A binder for this cupin domain-containing protein from Actinomycetota faces two kinds of chemistry side by side. Proline-rich loops offer hydrophobic surface, while a nearby strand presents polar and charged groups that are costly to bury without hydrogen-bond partners. Here a nanobody has to satisfy both. All structures and outcomes below come from computational prediction and may not match real binding.

Target sequence: MSPVVPIAARRRHETPAGVMTTLASPTLGATTRLSLWEVAMAAGASGPLHTIDSEQIWTLFEGEIAITVGERREVLRPGDTLAVAGGVGRQVQATTDARLLVCGNGDAVASVPGQPTPLGTPPWIA

Starting nanobody: QVQLQESGGGLVQAGGSLKLSCTASGLTSYLGAMGWFRQIARKKREFVASINLGSGKTNYLDSVKGRFIISRDDAKNTLYLQMNSLKPEDTAVYYCAAAVFSDGYMNENQALYWGQGTQVTVSS

Folding the sequences together gives this model.
Amino acid sequence: MSPVVPIAARRRHETPAGVMTTLASPTLGATTRLSLWEVAMAAGASGPLHTIDSEQIWTLFEGEIAITVGERREVLRPGDTLAVAGGVGRQVQATTDARLLVCGNGDAVASVPGQPTPLGTPPWIA
Amino acid sequence: QVQLQESGGGLVQAGGSLKLSCTASGLTSYLGAMGWFRQIARKKREFVASINLGSGKTNYLDSVKGRFIISRDDAKNTLYLQMNSLKPEDTAVYYCAAAVFSDGYMNENQALYWGQGTQVTVSS
């Protein structure tokens, strides 16, 4: 089996917040720990407040987003990279059409702050 | 976290129609898909229809395609199932379900939230 994951093999998930496209993960390209996916958001889109139980790296390639991480609000422009610690609440807002890459653990679990039952591992991460 | 309440079930003659409703409340902004399942007496629940809340794309059980129409009203957080040309084999308890994640069909394992069910009985 070729180690290359071609663009045609990418796995796409459409959500109200945006389109998630898996580039590589434990179930796509047989990584052992890491997942890499693209997020595309339309201008004005907002994701929900949530936590992830492990670290993520966010890199913006197109447009502009604001991300609230804990009590801090960060604005990312093309080329900016942000590390988001596990367990910290985050919420993303696109001010323009935006495209970004996110890397994190393939077994990451998403939760809603203040709720006891986790949401599970998002399928674009798994 | 999310509560689902169904309505619209009842008794109907074969060939008739019913429209089921499901109102979602609570933390609904986290939902990625909603759908309908049904349970025929003493059988496993089976998928009926779903709608992806991101794309609006719909999927249907083959035996209901062309007869059932799933739709939603985002302003009211309400999911609908228009059931036309009903047959006795459609008799079941119909459940509204919601999932955070979906990649087409909403299988039972993806559904995190369920309603109480509403009985649909189709007489011949």

Residues are numbered sequentially along each chain, not by an antibody scheme. Mutations are always in the nanobody, and each variant is compared with the current lead, which at first is the starting design.

## Variant 1: L31V and N52R

L31 in CDR1 grazes target P16, and N52 in CDR2 grazes target E14. With L31V and N52R, the modelled interaction gets weaker, and the nanobody has no reliable placement. Arginine could in principle pair with a glutamate, but its length may not fit here; the shorter valine could also be responsible.

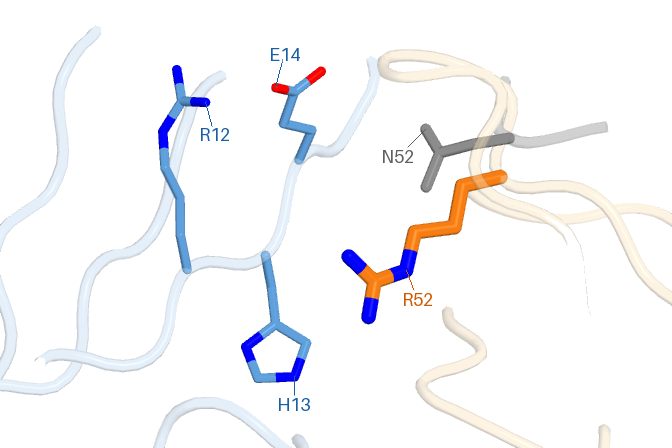
N52R beside target R12, H13 and E14, with the old side chain in gray, the new one in orange and target residues in blue. Here and below, any dashes link polar atoms that lie close in one sampled model; a bond that most other predictions lack is treated as absent in the text.

## Variant 2: L53E and D103S

L53E changes a CDR2 leucine that brushes target P16, and D103S a CDR3 aspartate that brushes target H13. The pair weakens the modelled interaction and leaves the binding geometry uncertain. A charge beside proline or the loss of a carboxylate beside histidine might each be unfavorable.

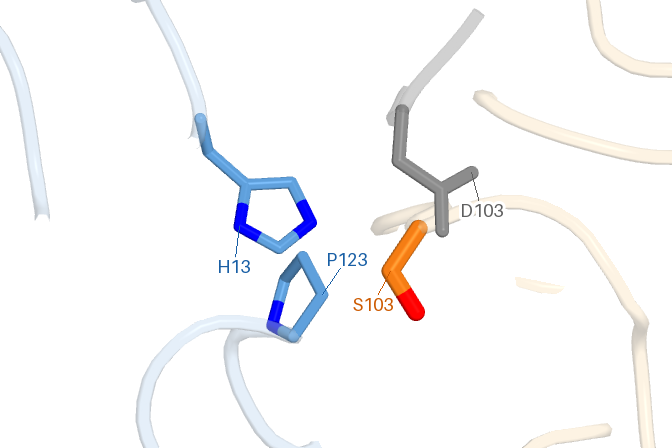
D103S with target H13 and P123.

## Variant 3: L53S and S55N

Both L53S and S55N lie in CDR2, where L53 lightly meets target P16 and S55 rests against target E14. The modelled interaction is weaker, with no dependable pose. Losing leucine's hydrophobic bulk may unsettle the loop, although the two effects cannot be separated.

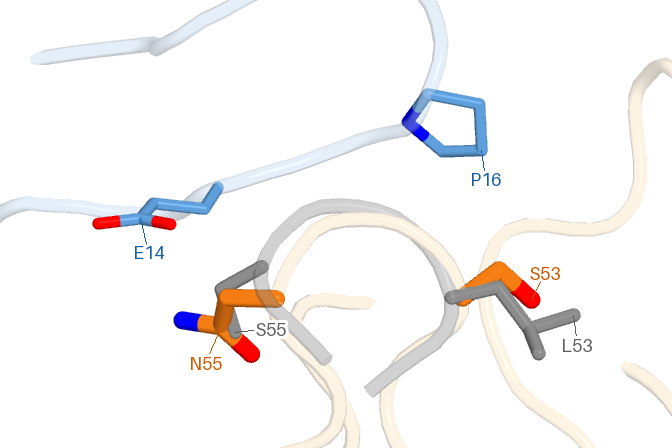
S55N and L53S with target E14 and P16.

## Variant 4: G54D and Y113W

G54 in CDR2 skims target E14, T15 and P16, while Y113 in CDR3 has no consistent target contact. G54D with Y113W gives a weaker modelled interaction and no clear docking position. The aspartate would bring negative charge near target E14, a plausible source of repulsion.

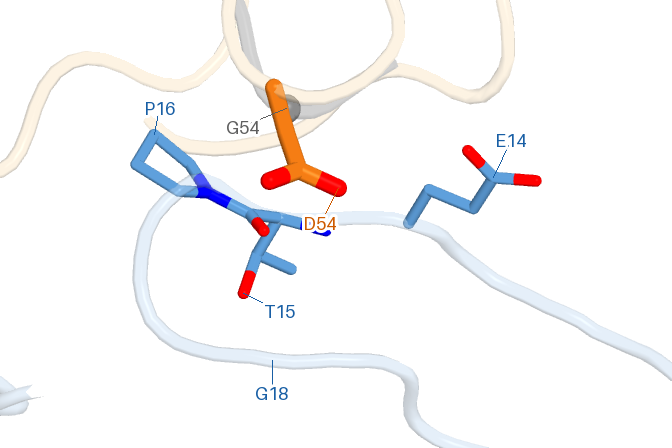
G54D, overlaid on the earlier design's pose, with target E14, T15, P16 and G18.

## Variant 5: K57S and F101R

K57S removes a CDR2 lysine with no lasting target contact. F101R replaces the CDR3 ring that lies across target L119, G120, T121, P122, P123 and W124. The modelled interaction weakens, and no trustworthy pose emerges. F101R is the likelier cause, since a flexible, charged side chain is a poor match for this largely nonpolar patch.

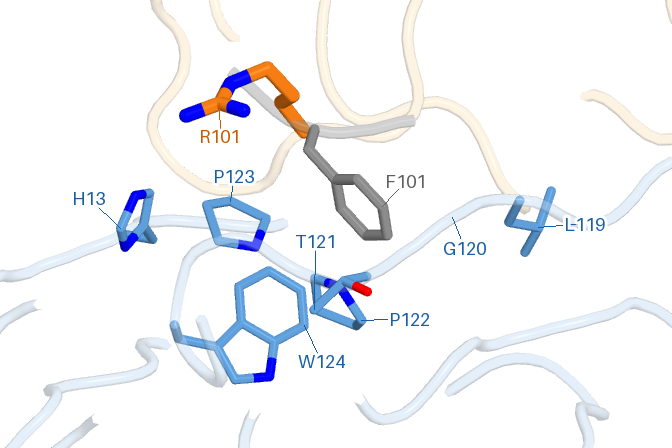
F101R, overlaid on the earlier design's pose, with target H13 and L119 through W124.

## Variant 6: G54Y and F101S

G54Y puts a large ring where glycine skims target E14 to P16, and F101S removes the ring covering target L119 to W124. The result is a weaker modelled interaction with an uncertain placement. Serine would leave the hydrophobic patch mostly uncovered, and tyrosine may crowd the strand.

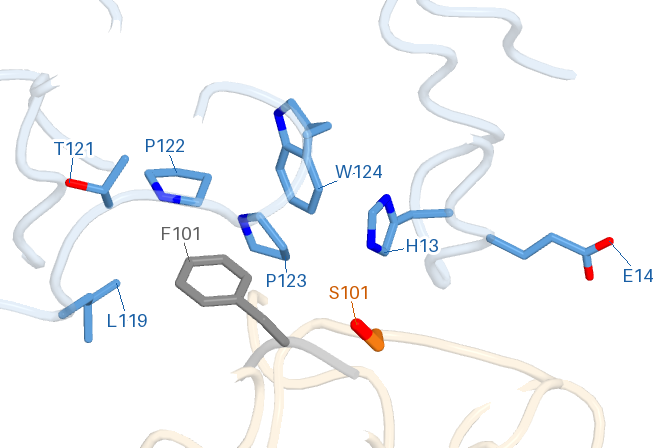
F101S with target H13, E14, L119 and T121 through W124.

## Variant 7: Y30E and G54A

Y30 in CDR1 leans on target P48, L49, V112 and L119 and hydrogen-bonds to the L49 backbone; G54 only skims target E14 to P16. After Y30E and G54A, the modelled interaction gets weaker and the pose is unresolved. This design may depend on tyrosine's broad contact, which glutamate would struggle to reproduce.

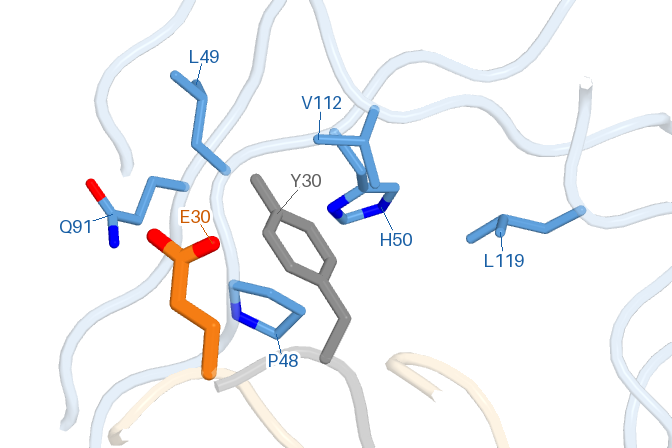
Y30E with target P48, L49, H50, Q91, V112 and L119.

## Variant 8: G54Y and D103R

G54Y adds bulk at the light contact with target E14 to P16, while D103R reverses the charge that brushes target H13. Together they weaken the modelled interaction, yielding no credible arrangement. Both G54Y variants fare poorly, consistent with limited room, but arginine near target R12 and H13 could also be unwelcome.

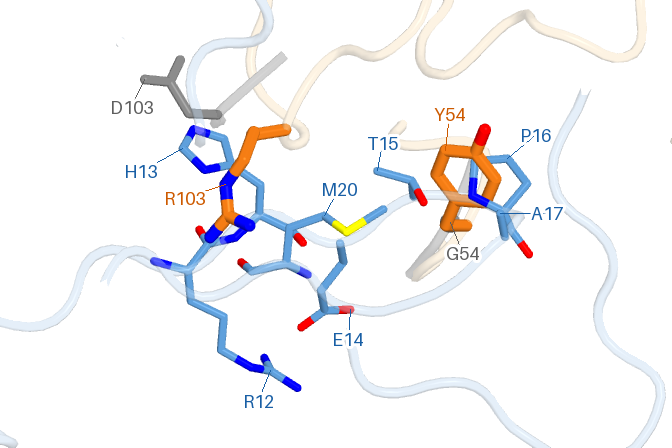
G54Y and D103R, overlaid on the earlier design's pose, with target R12 through A17 and M20.

## Variant 9: G54A and L112A

G54A adds a methyl group where glycine skims target E14 to P16. L112A trims a CDR3 leucine that grazes target L119. The modelled interaction gets stronger, and this variant becomes the current lead.

A54 now sits against target E14, T15 and P16. A112 contacts target L119, and its backbone hydrogen-bonds to target Q115. The nanobody shifts, bringing Y30 onto target G47, and V100 and F101 onto target P48. Its Q1 and L27 leave target Q115, and Y30 loses its bond to the target L49 backbone.

A methyl may fill a small gap by the strand while the trimmed leucine lets CDR3 settle closer. Since G54A also appears in variant 7, it does not guarantee a gain by itself.

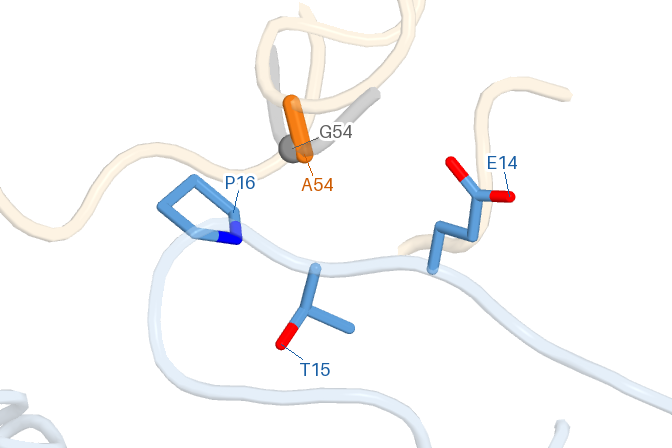
G54A with target E14, T15 and P16.

## Variant 10: Y30F and G32S

In the current lead, Y30 rests on target G47 and P48 and hydrogen-bonds to target Q91, while G32, also in CDR1, brushes target P16. Y30F and G32S strengthen the modelled interaction, and both are carried forward.

F30 gives up the hydrogen bond but spreads across target S46, G47 and P48, and S32 meets target T15. Y113 gains contact with target Q115 as A112 loses its bond to that residue. The tyrosine hydroxyl seems dispensable, and serine may fill space beside the strand, though neither mutation is tested alone.

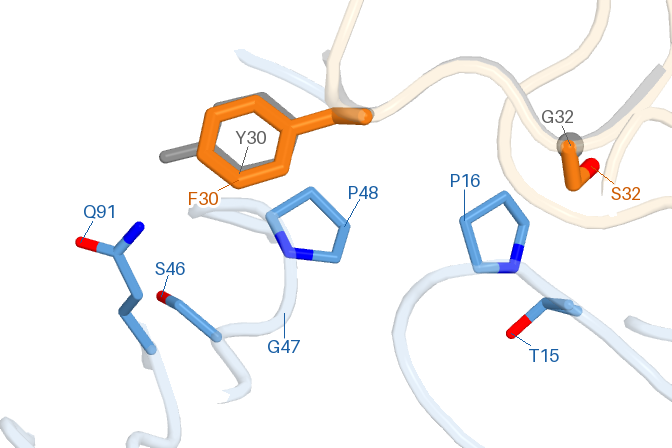
Y30F and G32S with target T15, P16, S46, G47, P48 and Q91.

## Variant 11: L53F and Y113N

L53F enlarges the leucine that grazes target P16, and Y113N removes the ring now lying against target Q115. The modelled interaction becomes much weaker, with no reliable pose. Phenylalanine may crowd CDR2, or asparagine may be too short to maintain the CDR3 contact.

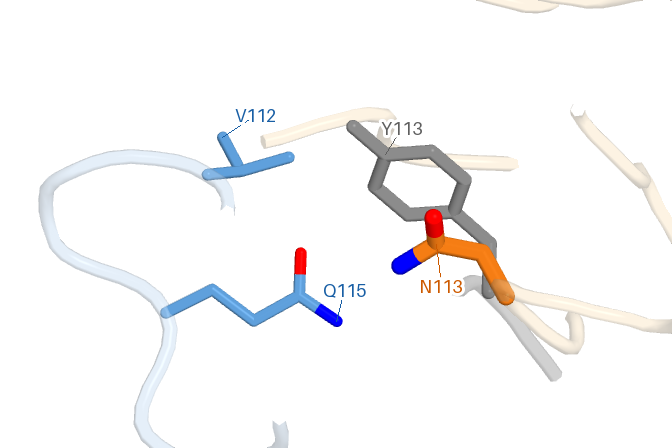
Y113N with target V112 and Q115.

## Variant 12: N52Y and F101T

N52 now hydrogen-bonds to the backbone of target E14, and F101 nestles among target P48, H50, A110, V112, L119, P122 and W124. N52Y with F101T sharply weakens the modelled interaction, and the placement becomes doubtful. Tyrosine probably cannot reproduce the short amide's bond, and threonine would leave much of the pocket empty.

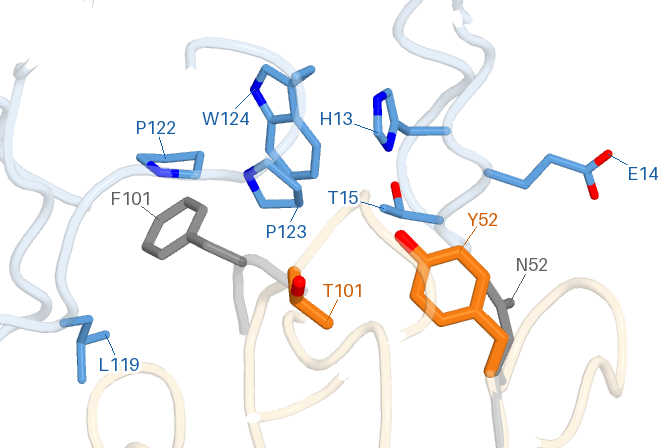
F101T and N52Y, overlaid on the earlier design's pose, with target H13, E14, T15, L119, P122, P123 and W124.

## Variant 13: S55R and F101W

S55R lengthens a serine that now only brushes target E14, while F101W enlarges the ring in the pocket lined by target P48, L119 and W124. A far weaker modelled interaction follows, without a convincing pose. Tryptophan keeps the aromatic character but may exceed the available space; arginine's bulk could contribute too.

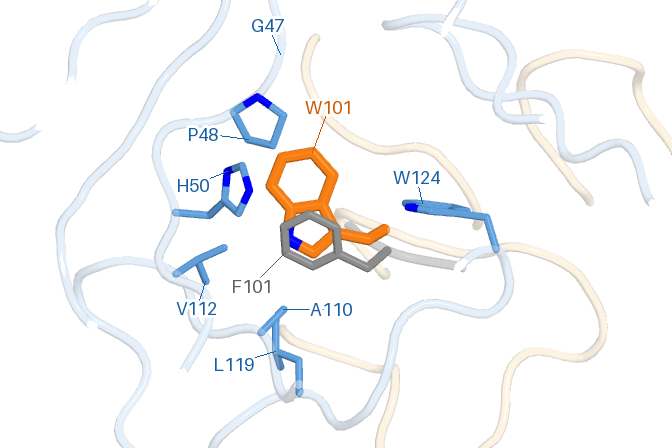
F101W, overlaid on the earlier design's pose, with target G47, P48, H50, A110, V112, L119 and W124.

## Variant 14: L31D and D103E

L31 grazes target P16, and D103 now both touches and hydrogen-bonds to target H13. With L31D and D103E, the modelled interaction gets much weaker and the docking is uncertain. Glutamate preserves the charge, but its extra carbon may misplace the carboxylate. Alternatively, aspartate may disrupt CDR1 where leucine provided nonpolar support.

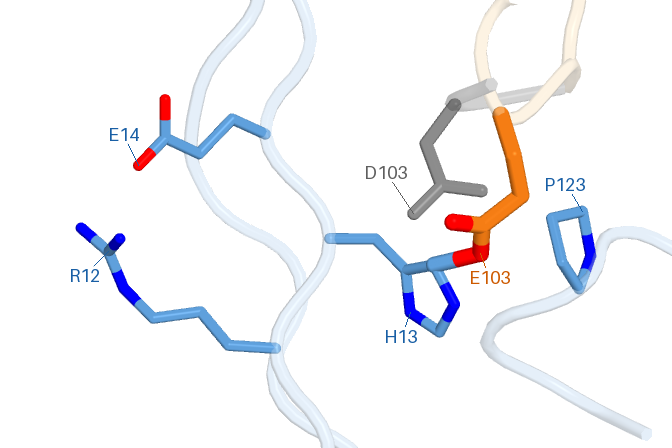
D103E with target R12, H13, E14 and P123.

## Variant 15: F101L and Y113H

F101L alters the ring in the target's hydrophobic pocket, and Y113H the ring against target Q115. The modelled interaction weakens greatly, and no dependable pose remains. Leucine is nonpolar but lacks phenylalanine's flat face, so shape may matter alongside hydrophobicity. The smaller, more polar histidine may share the blame.

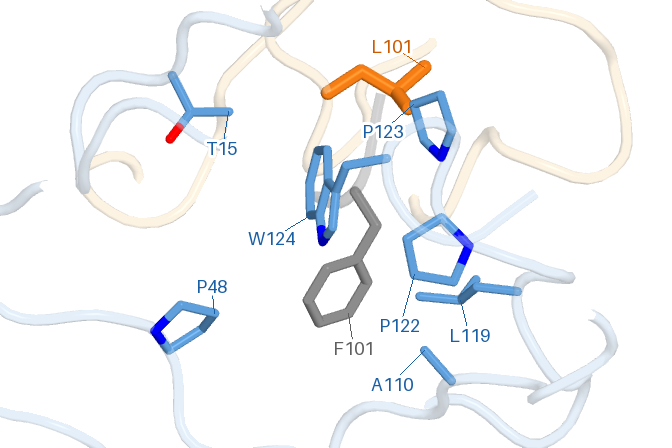
F101L, overlaid on the earlier design's pose, with target T15, P48, A110, L119, P122, P123 and W124.

## Variant 16: F30E and V100L

F30 covers target S46, G47 and P48, while V100 in CDR3 contacts target P48 and V112. F30E and V100L leave the modelled interaction about the same, so the current lead stays.

E30 retains target P48 and hydrogen-bonds to target Q91. L100 keeps only target P48, F101 loses target V112, and Y113 loses target Q115. The new bond may offset the lost packing. Unlike in variant 7, glutamate is tolerated at position 30, perhaps because the shifted pose relies less on a ring there.

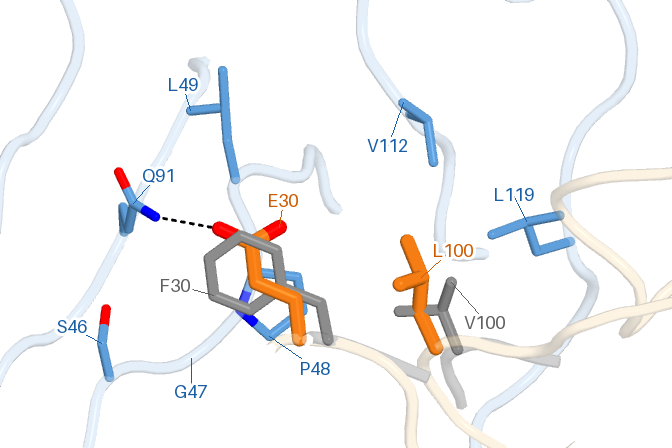
F30E and V100L with target S46 through L49, Q91, V112 and L119.

## Variant 17: F30E and S55N

F30E again replaces the ring over target S46 to P48, this time alongside S55N, at the serine that brushes target E14. The modelled interaction gets stronger, making this the current lead.

E30 touches target P48, with no bond to target Q91, and N55 hydrogen-bonds to target E14. Asparagine's amide is a good donor for a glutamate and may explain the gain, but the comparison with variant 16 also involves keeping V100. The poor showing of S55N in variant 3 may reflect its partner, L53S, or the earlier pose.

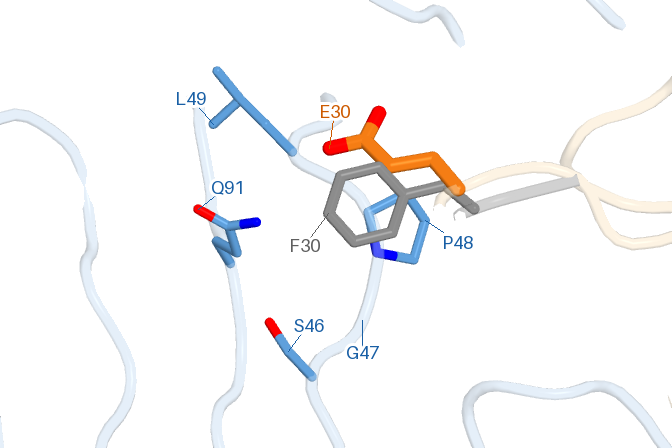
F30E with target S46, G47, P48, L49 and Q91.

## Variant 18: L31Y and A111P

L31Y changes the leucine grazing target P16, and A111P a CDR3 alanine grazing target L119. The modelled interaction is far weaker. Both new residues keep those faint contacts, and F101 loses target V112, which hardly explains so large a drop. Proline may strain the CDR3 backbone, or tyrosine may disturb CDR1.

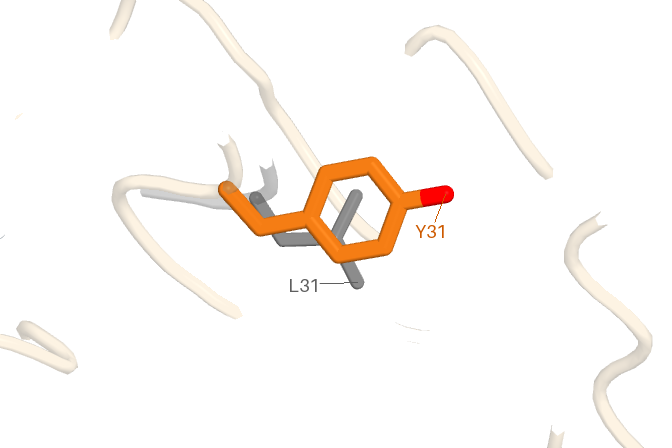
L31Y, with no target residue close enough to be drawn.

## What the target asks of a binder

Variant 17 is the best design overall. It carries Y30E, G32S, G54A, S55N and L112A, and its modelled interaction is far stronger than that of the start, with a confidently predicted interface.

Final nanobody: QVQLQESGGGLVQAGGSLKLSCTASGLTSELSAMGWFRQIARKKREFVASINLANGKTNYLDSVKGRFIISRDDAKNTLYLQMNSLKPEDTAVYYCAAAVFSDGYMNENQAAYWGQGTQVTVSS

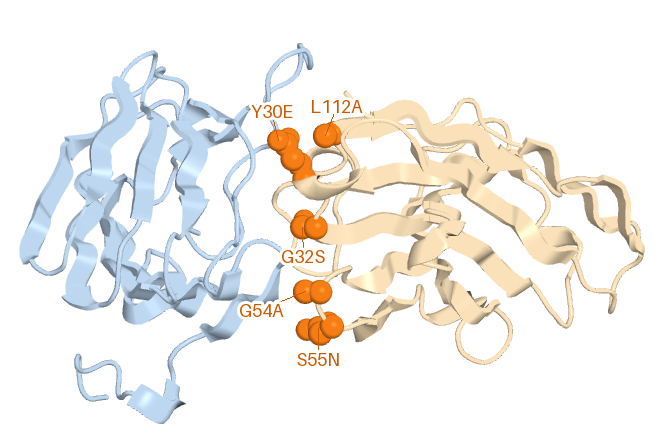
The final complex, with the target in pale blue, the nanobody in pale orange and side chains that differ from the start as orange spheres.

The predictions favor a phenylalanine at nanobody position 101, seated among target P48, H50, A110, V112, L119, P122 and W124. Around it, V100 covers target P48 and V112, a small A112 meets target L119, and Y113 lies against target Q115. Position 30 touches target P48 and, in the shifted pose, accepts either an aromatic ring or glutamate.

Along the target's strand, they favor short side chains. Nanobody N52 hydrogen-bonds to the backbone of target E14, N55 also bonds to E14, and D103 bonds to target H13. The small S32 and A54 fit against target T15, with A54 also reaching target P16.

The predictions argue against replacing F101, placing bulk or negative charge at position 54, or putting arginine at 52, 55 or 103. They also favor keeping L31 and L53 despite their faint contacts, and avoiding proline at 111. Because every mutation is tested with a partner, these preferences are inferences from combinations.